Interviewer: How does a small helical protein cover a patch of aromatic and aliphatic side chains when the loops around it carry acidic groups, which are costly to take out of water? That is the problem at this site on the sugar-non-specific nuclease inhibitor NuiA-like protein from Adhaeribacter.

The target sequence, possibly one domain of the protein, is: MAEVNAPAVDIFMKNLQERCEGLFYLSESEYPLEPIILEVSDTAAVTNADVLKLAGQPEDAPVEVVDLPYFLRNQTADVPDPDEFIQTMVQRFRDLQAFLLAQLQEVKVYRIGRREIQVYALGKLNQSQLAGFKTTSVET

The starting minibinder, 65 residues long, is: SFVEKLKELIKLIKEKKISKKEAKEYYYENIKELIEKAAKEGKITEDESFYYRFQAISYINYYAQ

Backbone model:
Amino acid sequence: MAEVNAPAVDIFMKNLQERCEGLFYLSESEYPLEPIILEVSDTAAVTNADVLKLAGQPEDAPVEVVDLPYFLRNQTADVPDPDEFIQTMVQRFRDLQAFLLAQLQEVKVYRIGRREIQVYALGKLNQSQLAGFKTTSVET
Amino acid sequence: SFVEKLKELIKLIKEKKISKKEAKEYYYENIKELIEKAAKEGKITEDESFYYRFQAISYINYYAQ
């Protein structure tokens, strides 16, 4: 039986950082995608309340959970009149989504709060770590 | 009118005649509202509205210096 060890986590996080570099989530404003890794006692037992606490949010903050393809649906969509530069950016989002879905288990996007929504896209990297990215969505 | 403003902005960015800070300010003050208005008035679809805003912001954040 093999366990995920520190070198594998470091390689994953380095790859994630490279894939997120220069990407932003477009809402009414734009915020960078920030790679994150969170320590938990057991990734099999993580609740919405645990994520709220890790995010430093009030325990009664509204939480909506969506899947990653839905969250990134606009950034990964076919463009109506593709500019070559813009198509490259779309492909980067598609590649990031595929990477996260291939490397992590049970990827969930936690949308926390209202108007300035704190977004945590997280999946299970191993038994004690969640990984993915955070960003902010402004929705008025 | 927003199409011409957007094309001019992208041209200025590509020609390095406008800074990232100036381009972002110009977009948020002048272009974003026009795109959103065109979508609300049904002159463009919501998919087109997103495309134009994404195009603008991508050039500003990634191309501009």
């Amino acid at each position: 039986m093999a366990e995920v060890n520190a070198p594998a986590v470091d390689i994953f996080m380095k790859n994630l950082q490279e894939r997120c570099e220069g990407l932003f989530y477009l809402s009414e404003s734009e915020y960078p995608l920030e790679p994150i890794i969170l320590e938990v006692s057991d990734t099999a037992a993580v609740t919405n309340a645990d994520v709220l606490k890790l995010a430093g949010q009030p325990e009664d903050a509204p939480v909506e959970v969506v899947d990653l393809p839905y969250f990134l649906r606009n950034q990964t969509a076919d463009v109506p009149d593709p500019d070559e530069f813009i198509q490259t950016m779309v492909q980067r989002f598609r590649d990031l989504q595929a990477f996260l879905l291939a490397q992590l288990q049970e990827v969930k996007v936690y949308r926390i709060g209202r108007r300035e929504i704190q977004v945590y896209a997280l999946g299970k990297l191993n038994q004690s770590q969640l990984a993915g990215f955070k960003t902010t969505s402004v929705e008025t | 009118s927003f199409v011409e403003k957007l094309k001019e902005l992208i041209k200025l960015i590509k020609e390095k005649k406008i800074s990232k800070k100036e381009a972002k300010e110009y977009y948020y003050e002048n272009i974003k509202e026009l795109i959103e208005k065109a979508a609300k008035e049904g002159k463009i679809t919501e998919d087109e509205s997103f495309y134009y805003r994404f195009q603008a912001i991508s050039y500003i954040n990634y191309y501009a210096q």

Designer: Every structure and binding effect here is a computer prediction, not a measurement. The binder faces the target with its second and third helices. Each design is compared with the reference, meaning the best design so far, which at first is the starting sequence.

Interviewer: What does p.Tyr59Val do, in the binder's third helix?

Designer: It is predicted to bind more weakly. The binder's Tyr59 lies against target Asp83, Phe85 and Ile86 and forms a hydrogen bond with Asp83. Valine only grazes Phe85. It has neither the reach of the ring nor a hydroxyl, which probably explains the loss, and tyrosine stays.

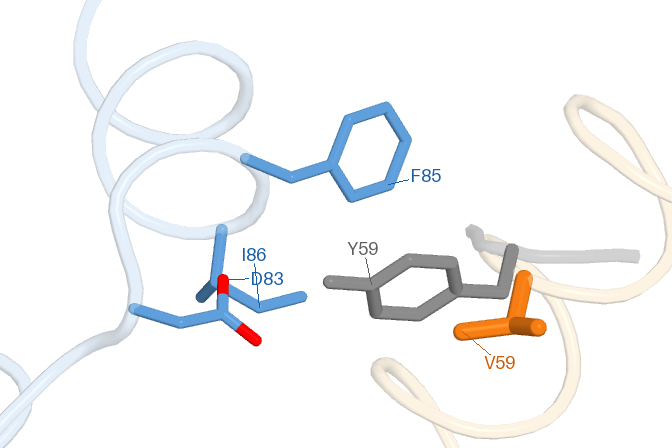
The p.Tyr59Val substitution, with the old side chain in gray, the new one in orange, and target Asp83, Phe85 and Ile86 in blue. The close-ups each come from a single predicted structure, whose polar contacts are dashed; the discussion ignores those that don't recur across predictions.

Interviewer: And next door, p.Ser58Lys?

Designer: The predicted effect is strongly negative. In the reference, the binder's small Ser58 sits against target Phe24 and Phe85. With lysine, the binder has no reliable placement on the target, so there are no new contacts to describe. A long, charged chain is plausibly hard to accommodate beside those rings.

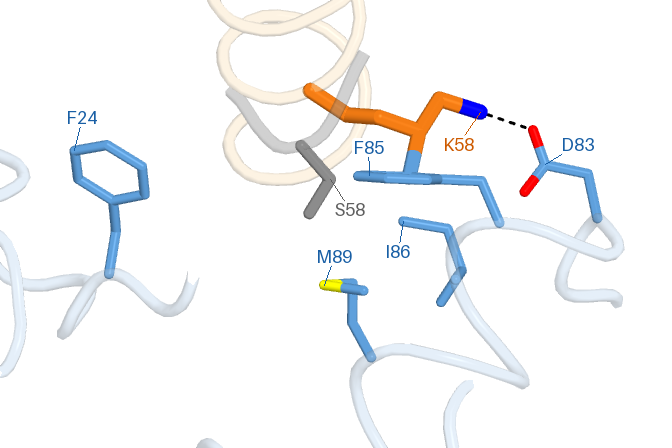
The p.Ser58Lys substitution with target Phe24, Asp83, Phe85, Ile86 and Met89.

Interviewer: How does p.Phe50Glu fare, earlier in that helix?

Designer: This design is expected to be a much weaker binder. The binder's Phe50 rests on target Leu26 and on Asn74 and Gln75 of a target helix, whereas the glutamate design has no dependable bound arrangement. Although asparagine and glutamine are polar, their flat amides and methylene groups can support a ring, and a carboxylate is probably a poor substitute.

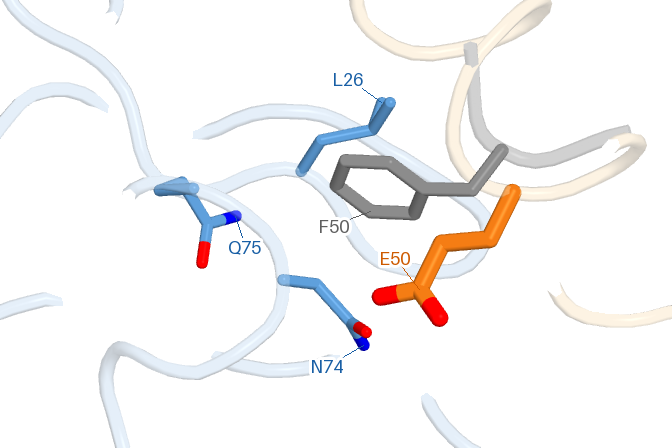
The p.Phe50Glu variant laid onto the reference pose, with target Leu26, Asn74 and Gln75.

Interviewer: What about the same exchange one turn along, p.Phe54Glu?

Designer: It is predicted to impair binding severely. The binder's Phe54 occupies the hydrophobic center of the site, among target Phe24, Leu26, Ile86, Met89 and Phe93. With glutamate, how the proteins meet becomes uncertain. Burying a carboxylate there would strip away its water without supplying a polar partner, a likely reason for the result.

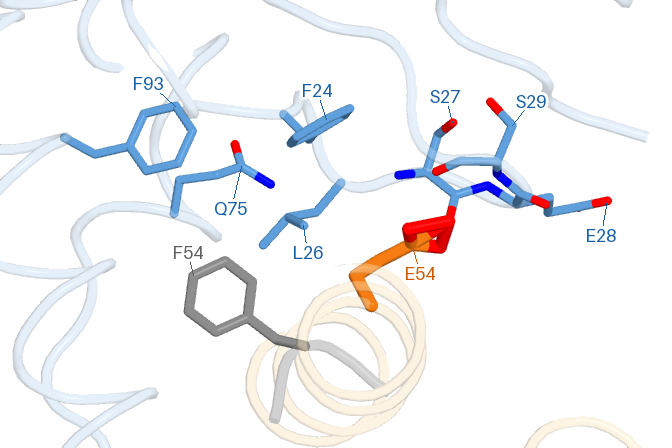
The p.Phe54Glu substitution with target residues including Phe24, Leu26, Gln75 and Phe93.

Interviewer: What happens with p.Ile57Gln?

Designer: That design is predicted to bind far more weakly. Ile57, also on the binder's third helix, contacts the target's strand residues Phe24, Leu26 and Glu30. Glutamine leaves the complex poorly defined. I infer that the phenylalanine and leucine are better covered by hydrocarbon than by a flexible amide, even though the amide is uncharged.

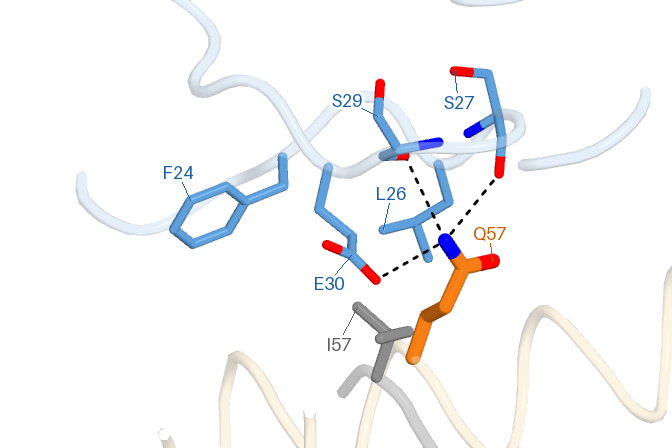
The p.Ile57Gln substitution beside target Phe24, Leu26, Ser27, Ser29 and Glu30.

Interviewer: Back at binder position 58, what does p.Ser58Asp give?

Designer: A large negative effect is predicted. Serine fits against target Phe24 and Phe85, but the aspartate design cannot be placed with any certainty. Both a long positive side chain and a short negative one fare badly, which suggests that this spot tolerates charge, added bulk or both poorly. These designs cannot separate the causes.

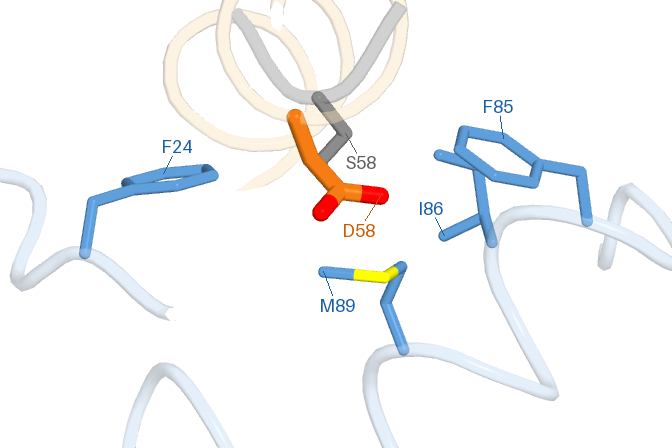
The p.Ser58Asp variant laid onto the reference pose, with target Phe24, Phe85, Ile86 and Met89.

Interviewer: And p.Ile57Lys?

Designer: It is expected to be a far weaker binder. One could imagine lysine pairing with target Glu30, which isoleucine touches, but no trustworthy complex emerges. As with glutamine, losing nonpolar cover for target Phe24 and Leu26 may be the cost. Glu30 also already has a salt bridge to the binder's Lys24.

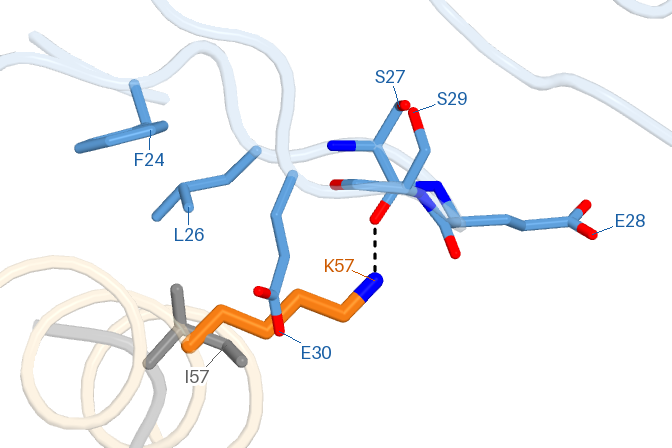
The p.Ile57Lys substitution with target residues including Phe24, Leu26, Glu28 and Glu30.

Interviewer: Moving to the binder's second helix, what does p.Tyr28Phe do?

Designer: It is predicted to impair binding greatly. The binder's Tyr28 lies along target Ser29 and Glu30 and forms a hydrogen bond with Glu30. Phenylalanine keeps the ring and lacks only the hydroxyl, yet the binder's position is no longer well determined. That points to the hydrogen bond as an anchor at the polar edge of the site.

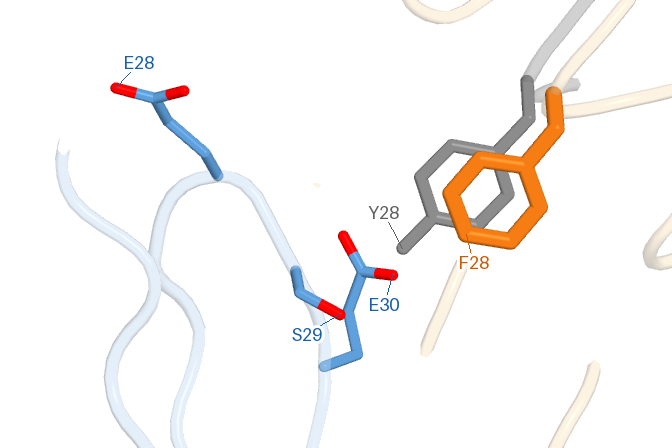
The p.Tyr28Phe substitution with target Glu28, Ser29 and Glu30.

Interviewer: How about p.Gln55Arg, in the third helix?

Designer: Predicted binding is essentially unchanged. The binder's Gln55 touches target Ile86, and arginine keeps that contact while adding a salt bridge to target Asp83. Meanwhile, the binder's Tyr59 loses its hydrogen bond to Asp83 and its contact with Ile86. The two side chains seem to compete for the same partners, so gain and loss may cancel. The starting design remains the reference.

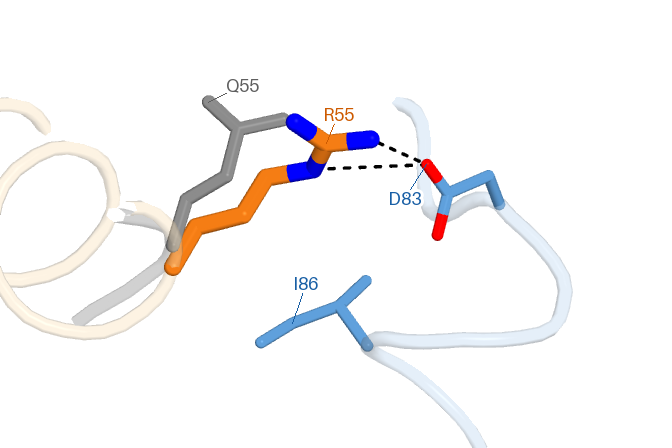
The p.Gln55Arg substitution with target Asp83 and Ile86.

Interviewer: What is the prediction for p.Phe54Leu?

Designer: It is predicted to bind much more weakly. Leucine retains target Leu26 but loses the ring's contacts with Phe24, Ile86, Met89 and Phe93. The polar contacts shift too: target Glu30 forms salt bridges with binder Lys32 and Arg53 in place of Lys24, and Lys32 gains a hydrogen bond to the backbone of target Glu28. These additions apparently cannot make up for an underfilled hydrophobic center.

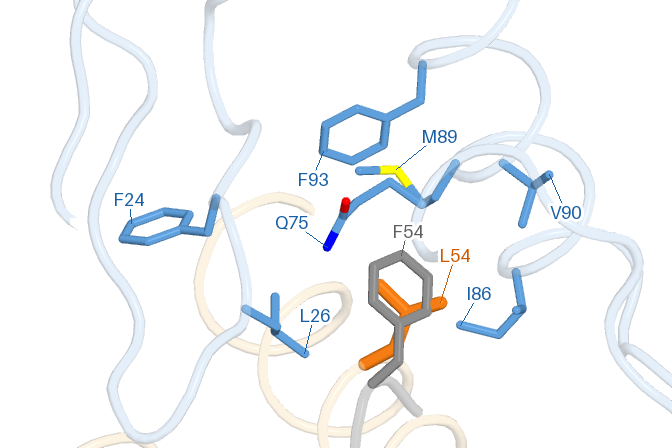
The p.Phe54Leu substitution among target residues including Phe24, Leu26, Ile86, Met89 and Phe93.

Interviewer: And for p.Phe50Ile?

Designer: The predicted effect is large and negative. Phenylalanine spans target Leu26, Asn74 and Gln75, while isoleucine yields no convincing binding mode. Being hydrophobic is evidently not enough at this position. A shorter, branched side chain probably cannot reproduce the broad face of the ring.

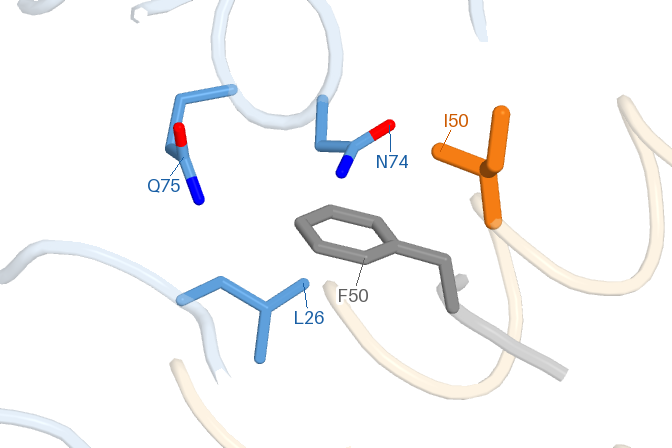
The p.Phe50Ile substitution with target Leu26, Asn74 and Gln75.

Interviewer: What about something small and polar there, p.Phe50Ser?

Designer: A much weaker binder is expected. Serine could in principle form a hydrogen bond with target Asn74 or Gln75, but the complex is too uncertain to support that idea. Removing the ring presumably leaves those residues and target Leu26 uncovered.

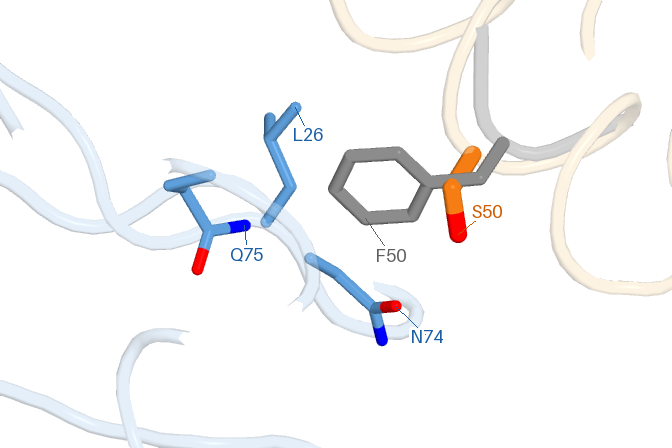
The p.Phe50Ser substitution beside target Leu26, Asn74 and Gln75.

Interviewer: How does p.Phe54Val compare with the reference?

Designer: It is predicted to bind far more weakly. The contacts that phenylalanine makes in the target's hydrophobic center give way to an unresolved arrangement. Valine is smaller even than leucine, so it probably cannot bridge from Phe24 and Leu26 on the target's strand to Ile86, Met89 and Phe93 on its helix.

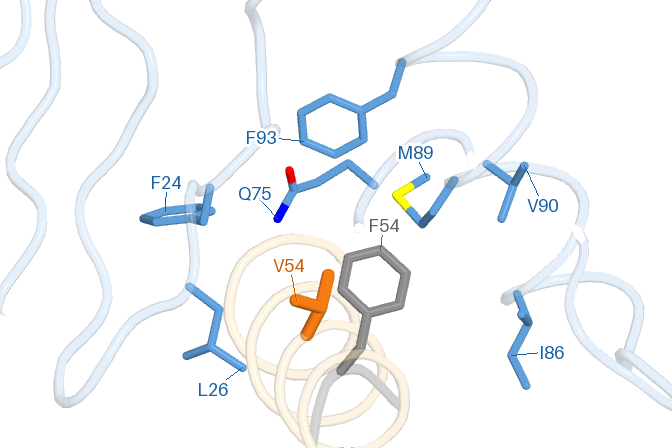
The p.Phe54Val substitution among target residues including Phe24, Leu26, Ile86, Met89 and Phe93.

Interviewer: And p.Ile57Val?

Designer: This design is predicted to bind more tightly, and it becomes the reference. Valine touches target Phe24, Leu26 and Glu30 just as isoleucine does, so the contacts do not explain the gain. It keeps the nonpolar character and the branch at the beta carbon while being one carbon smaller. Perhaps that lets the helix settle more comfortably against the target's strands.

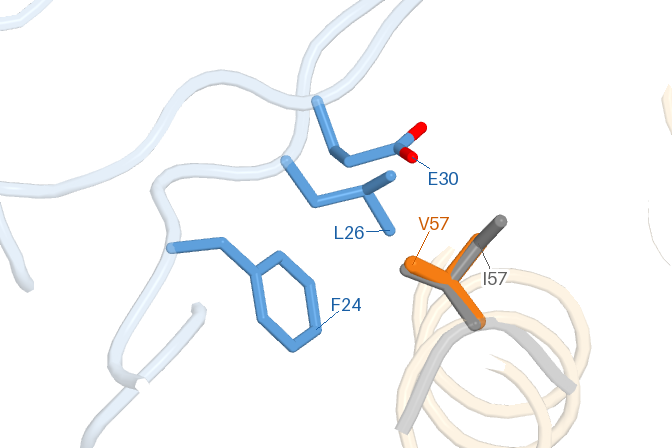
The p.Ile57Val substitution with target Phe24, Leu26 and Glu30.

Interviewer: From that new reference, what does p.Val57Leu do?

Designer: It is predicted to impair binding sharply. Leucine keeps target Phe24 but loses Leu26 and Glu30. Elsewhere, binder Tyr28 parts from target Ser29, binder Ser58 parts from target Phe24, and binder Gln55 loses a hydrogen bond that it makes to target Asp83 in this reference. In exchange, binder Arg53 forms a hydrogen bond to the backbone of target Ser27, and binder Tyr62 reaches Phe24. Leucine has the same atoms as isoleucine but branches farther out, so its shape may be nudging the whole interface. Val57 stays.

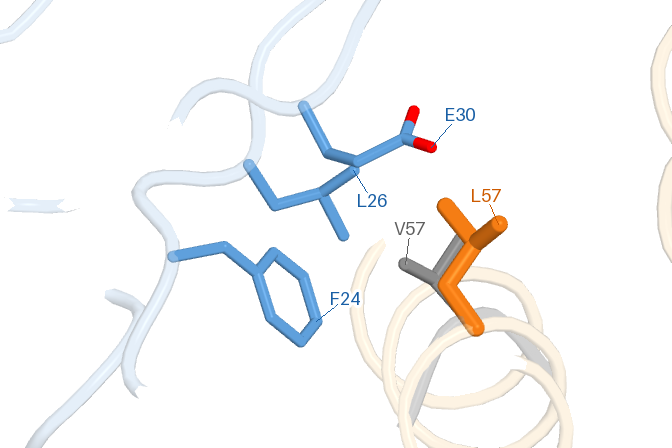
The p.Val57Leu substitution with target Phe24, Leu26 and Glu30.

Interviewer: What comes of p.Phe50Pro?

Designer: The predicted effect is strongly negative. No credible docking remains to replace the ring's contacts with target Leu26, Asn74 and Gln75. Like the other replacements here, proline lacks an aromatic face. It also has no backbone amide hydrogen and could disturb the third helix, though losing the ring may be explanation enough.

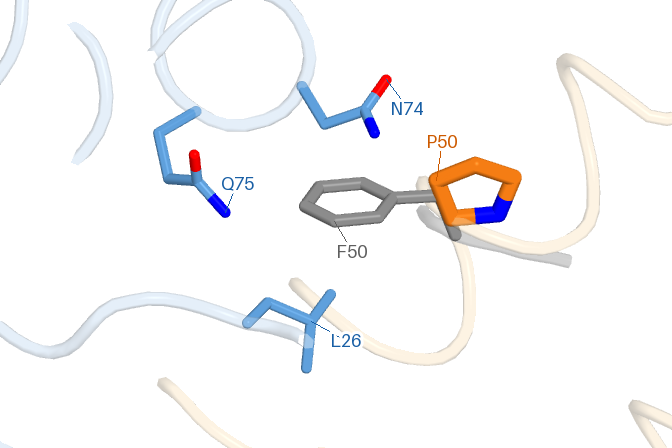
The p.Phe50Pro substitution with target Leu26, Asn74 and Gln75.

Interviewer: Near the binder's C-terminus, what does p.Tyr63Phe do?

Designer: It is predicted to improve binding. The binder's Tyr63 touches target Phe85 in the starting design but has no consistent target contact in the current reference. Phe63 does rest against Phe85. Without a hydroxyl to keep hydrated, the ring may lie more readily on its nonpolar neighbor. This design, carrying both Val57 and Phe63, becomes the reference.

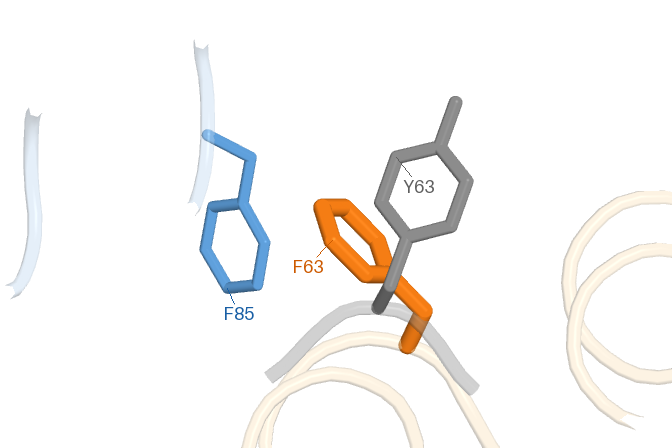
The p.Tyr63Phe substitution with target Phe85.

Interviewer: How does p.Phe50Gln fare on that background?

Designer: It is expected to be a much weaker binder. Phenylalanine still covers target Leu26, Asn74 and Gln75 in the reference, and with glutamine the binder's placement is doubtful. Offering an amide to the target's amides does not appear to replace a rigid ring, which fits every other substitution here. Phe50 is kept.

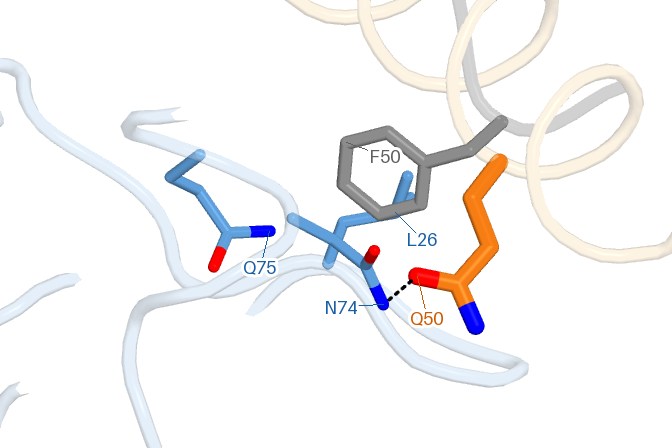
The p.Phe50Gln substitution beside target Leu26, Asn74 and Gln75.

Interviewer: And p.Tyr28Phe, now with Val57 and Phe63 in the binder?

Designer: Again it is predicted to bind far more weakly. In this reference, binder Tyr28 lies against target Ser29 and Glu30, with hydrogen bonds to both the side chain and the backbone of Glu30. Phenylalanine keeps no persistent contact. Also lost are the salt bridge from binder Lys24 to target Glu30, the contact of binder Lys32 with target Glu28, and a hydrogen bond from binder Tyr51 to the backbone of target Asp81. The hydroxyl seems to help hold the second helix in place, and tyrosine stays.

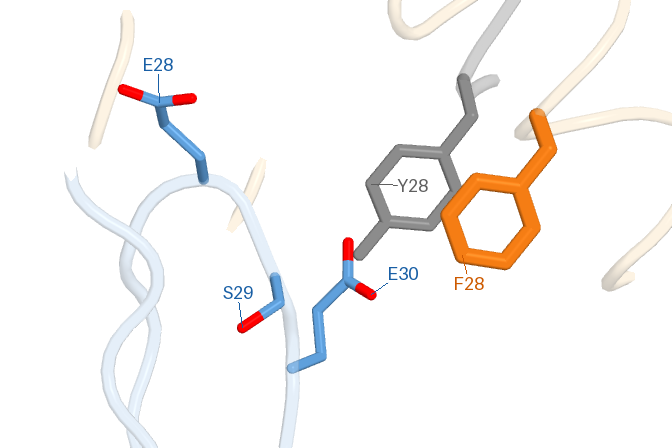
The p.Tyr28Phe substitution beside target Glu28, Ser29 and Glu30.

Interviewer: Which design is best overall?

Designer: The one with p.Ile57Val+p.Tyr63Phe. It is predicted to bind far more tightly than the starting design, and its modelled interface is well defined.

Its sequence is: SFVEKLKELIKLIKEKKISKKEAKEYYYENIKELIEKAAKEGKITEDESFYYRFQAVSYINYFAQ

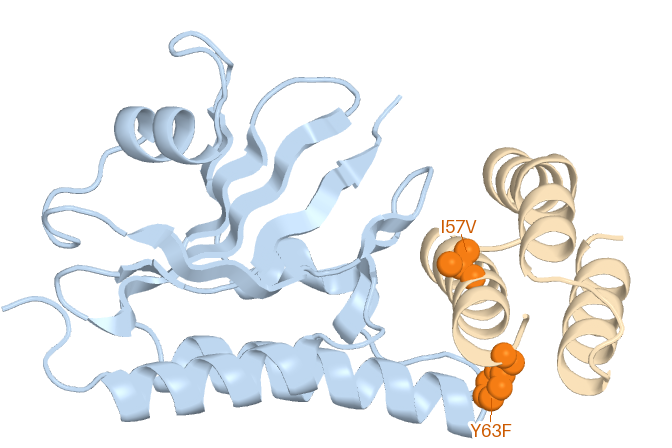
The whole final complex, with the target in pale blue, the binder in pale orange, and the side chains of p.Ile57Val+p.Tyr63Phe as orange spheres.

Interviewer: So what does this target want from a binder?

Designer: The predictions favor an aromatic face on the binder's third helix. Phe54 fills the center formed by target Phe24, Leu26, Ile86, Met89 and Phe93, and binder Phe50 covers target Leu26, Asn74 and Gln75. Even the aliphatic replacements are costly at both, although no other aromatic is tried. Binder position 57 does best with a compact, beta-branched hydrocarbon, valine ahead of isoleucine, and poorly with leucine, glutamine or lysine. Position 58 favors small, neutral serine over lysine or aspartate.

Around that center, each hydroxyl is best judged by its partner. The predictions favor tyrosine at binder positions 28 and 59, where it bonds to target Glu30 and Asp83 respectively, but phenylalanine at 63, which faces target Phe85. They argue against putting charge on the hydrophobic patch, shrinking the central rings, or counting on a new salt bridge that comes at the expense of existing contacts.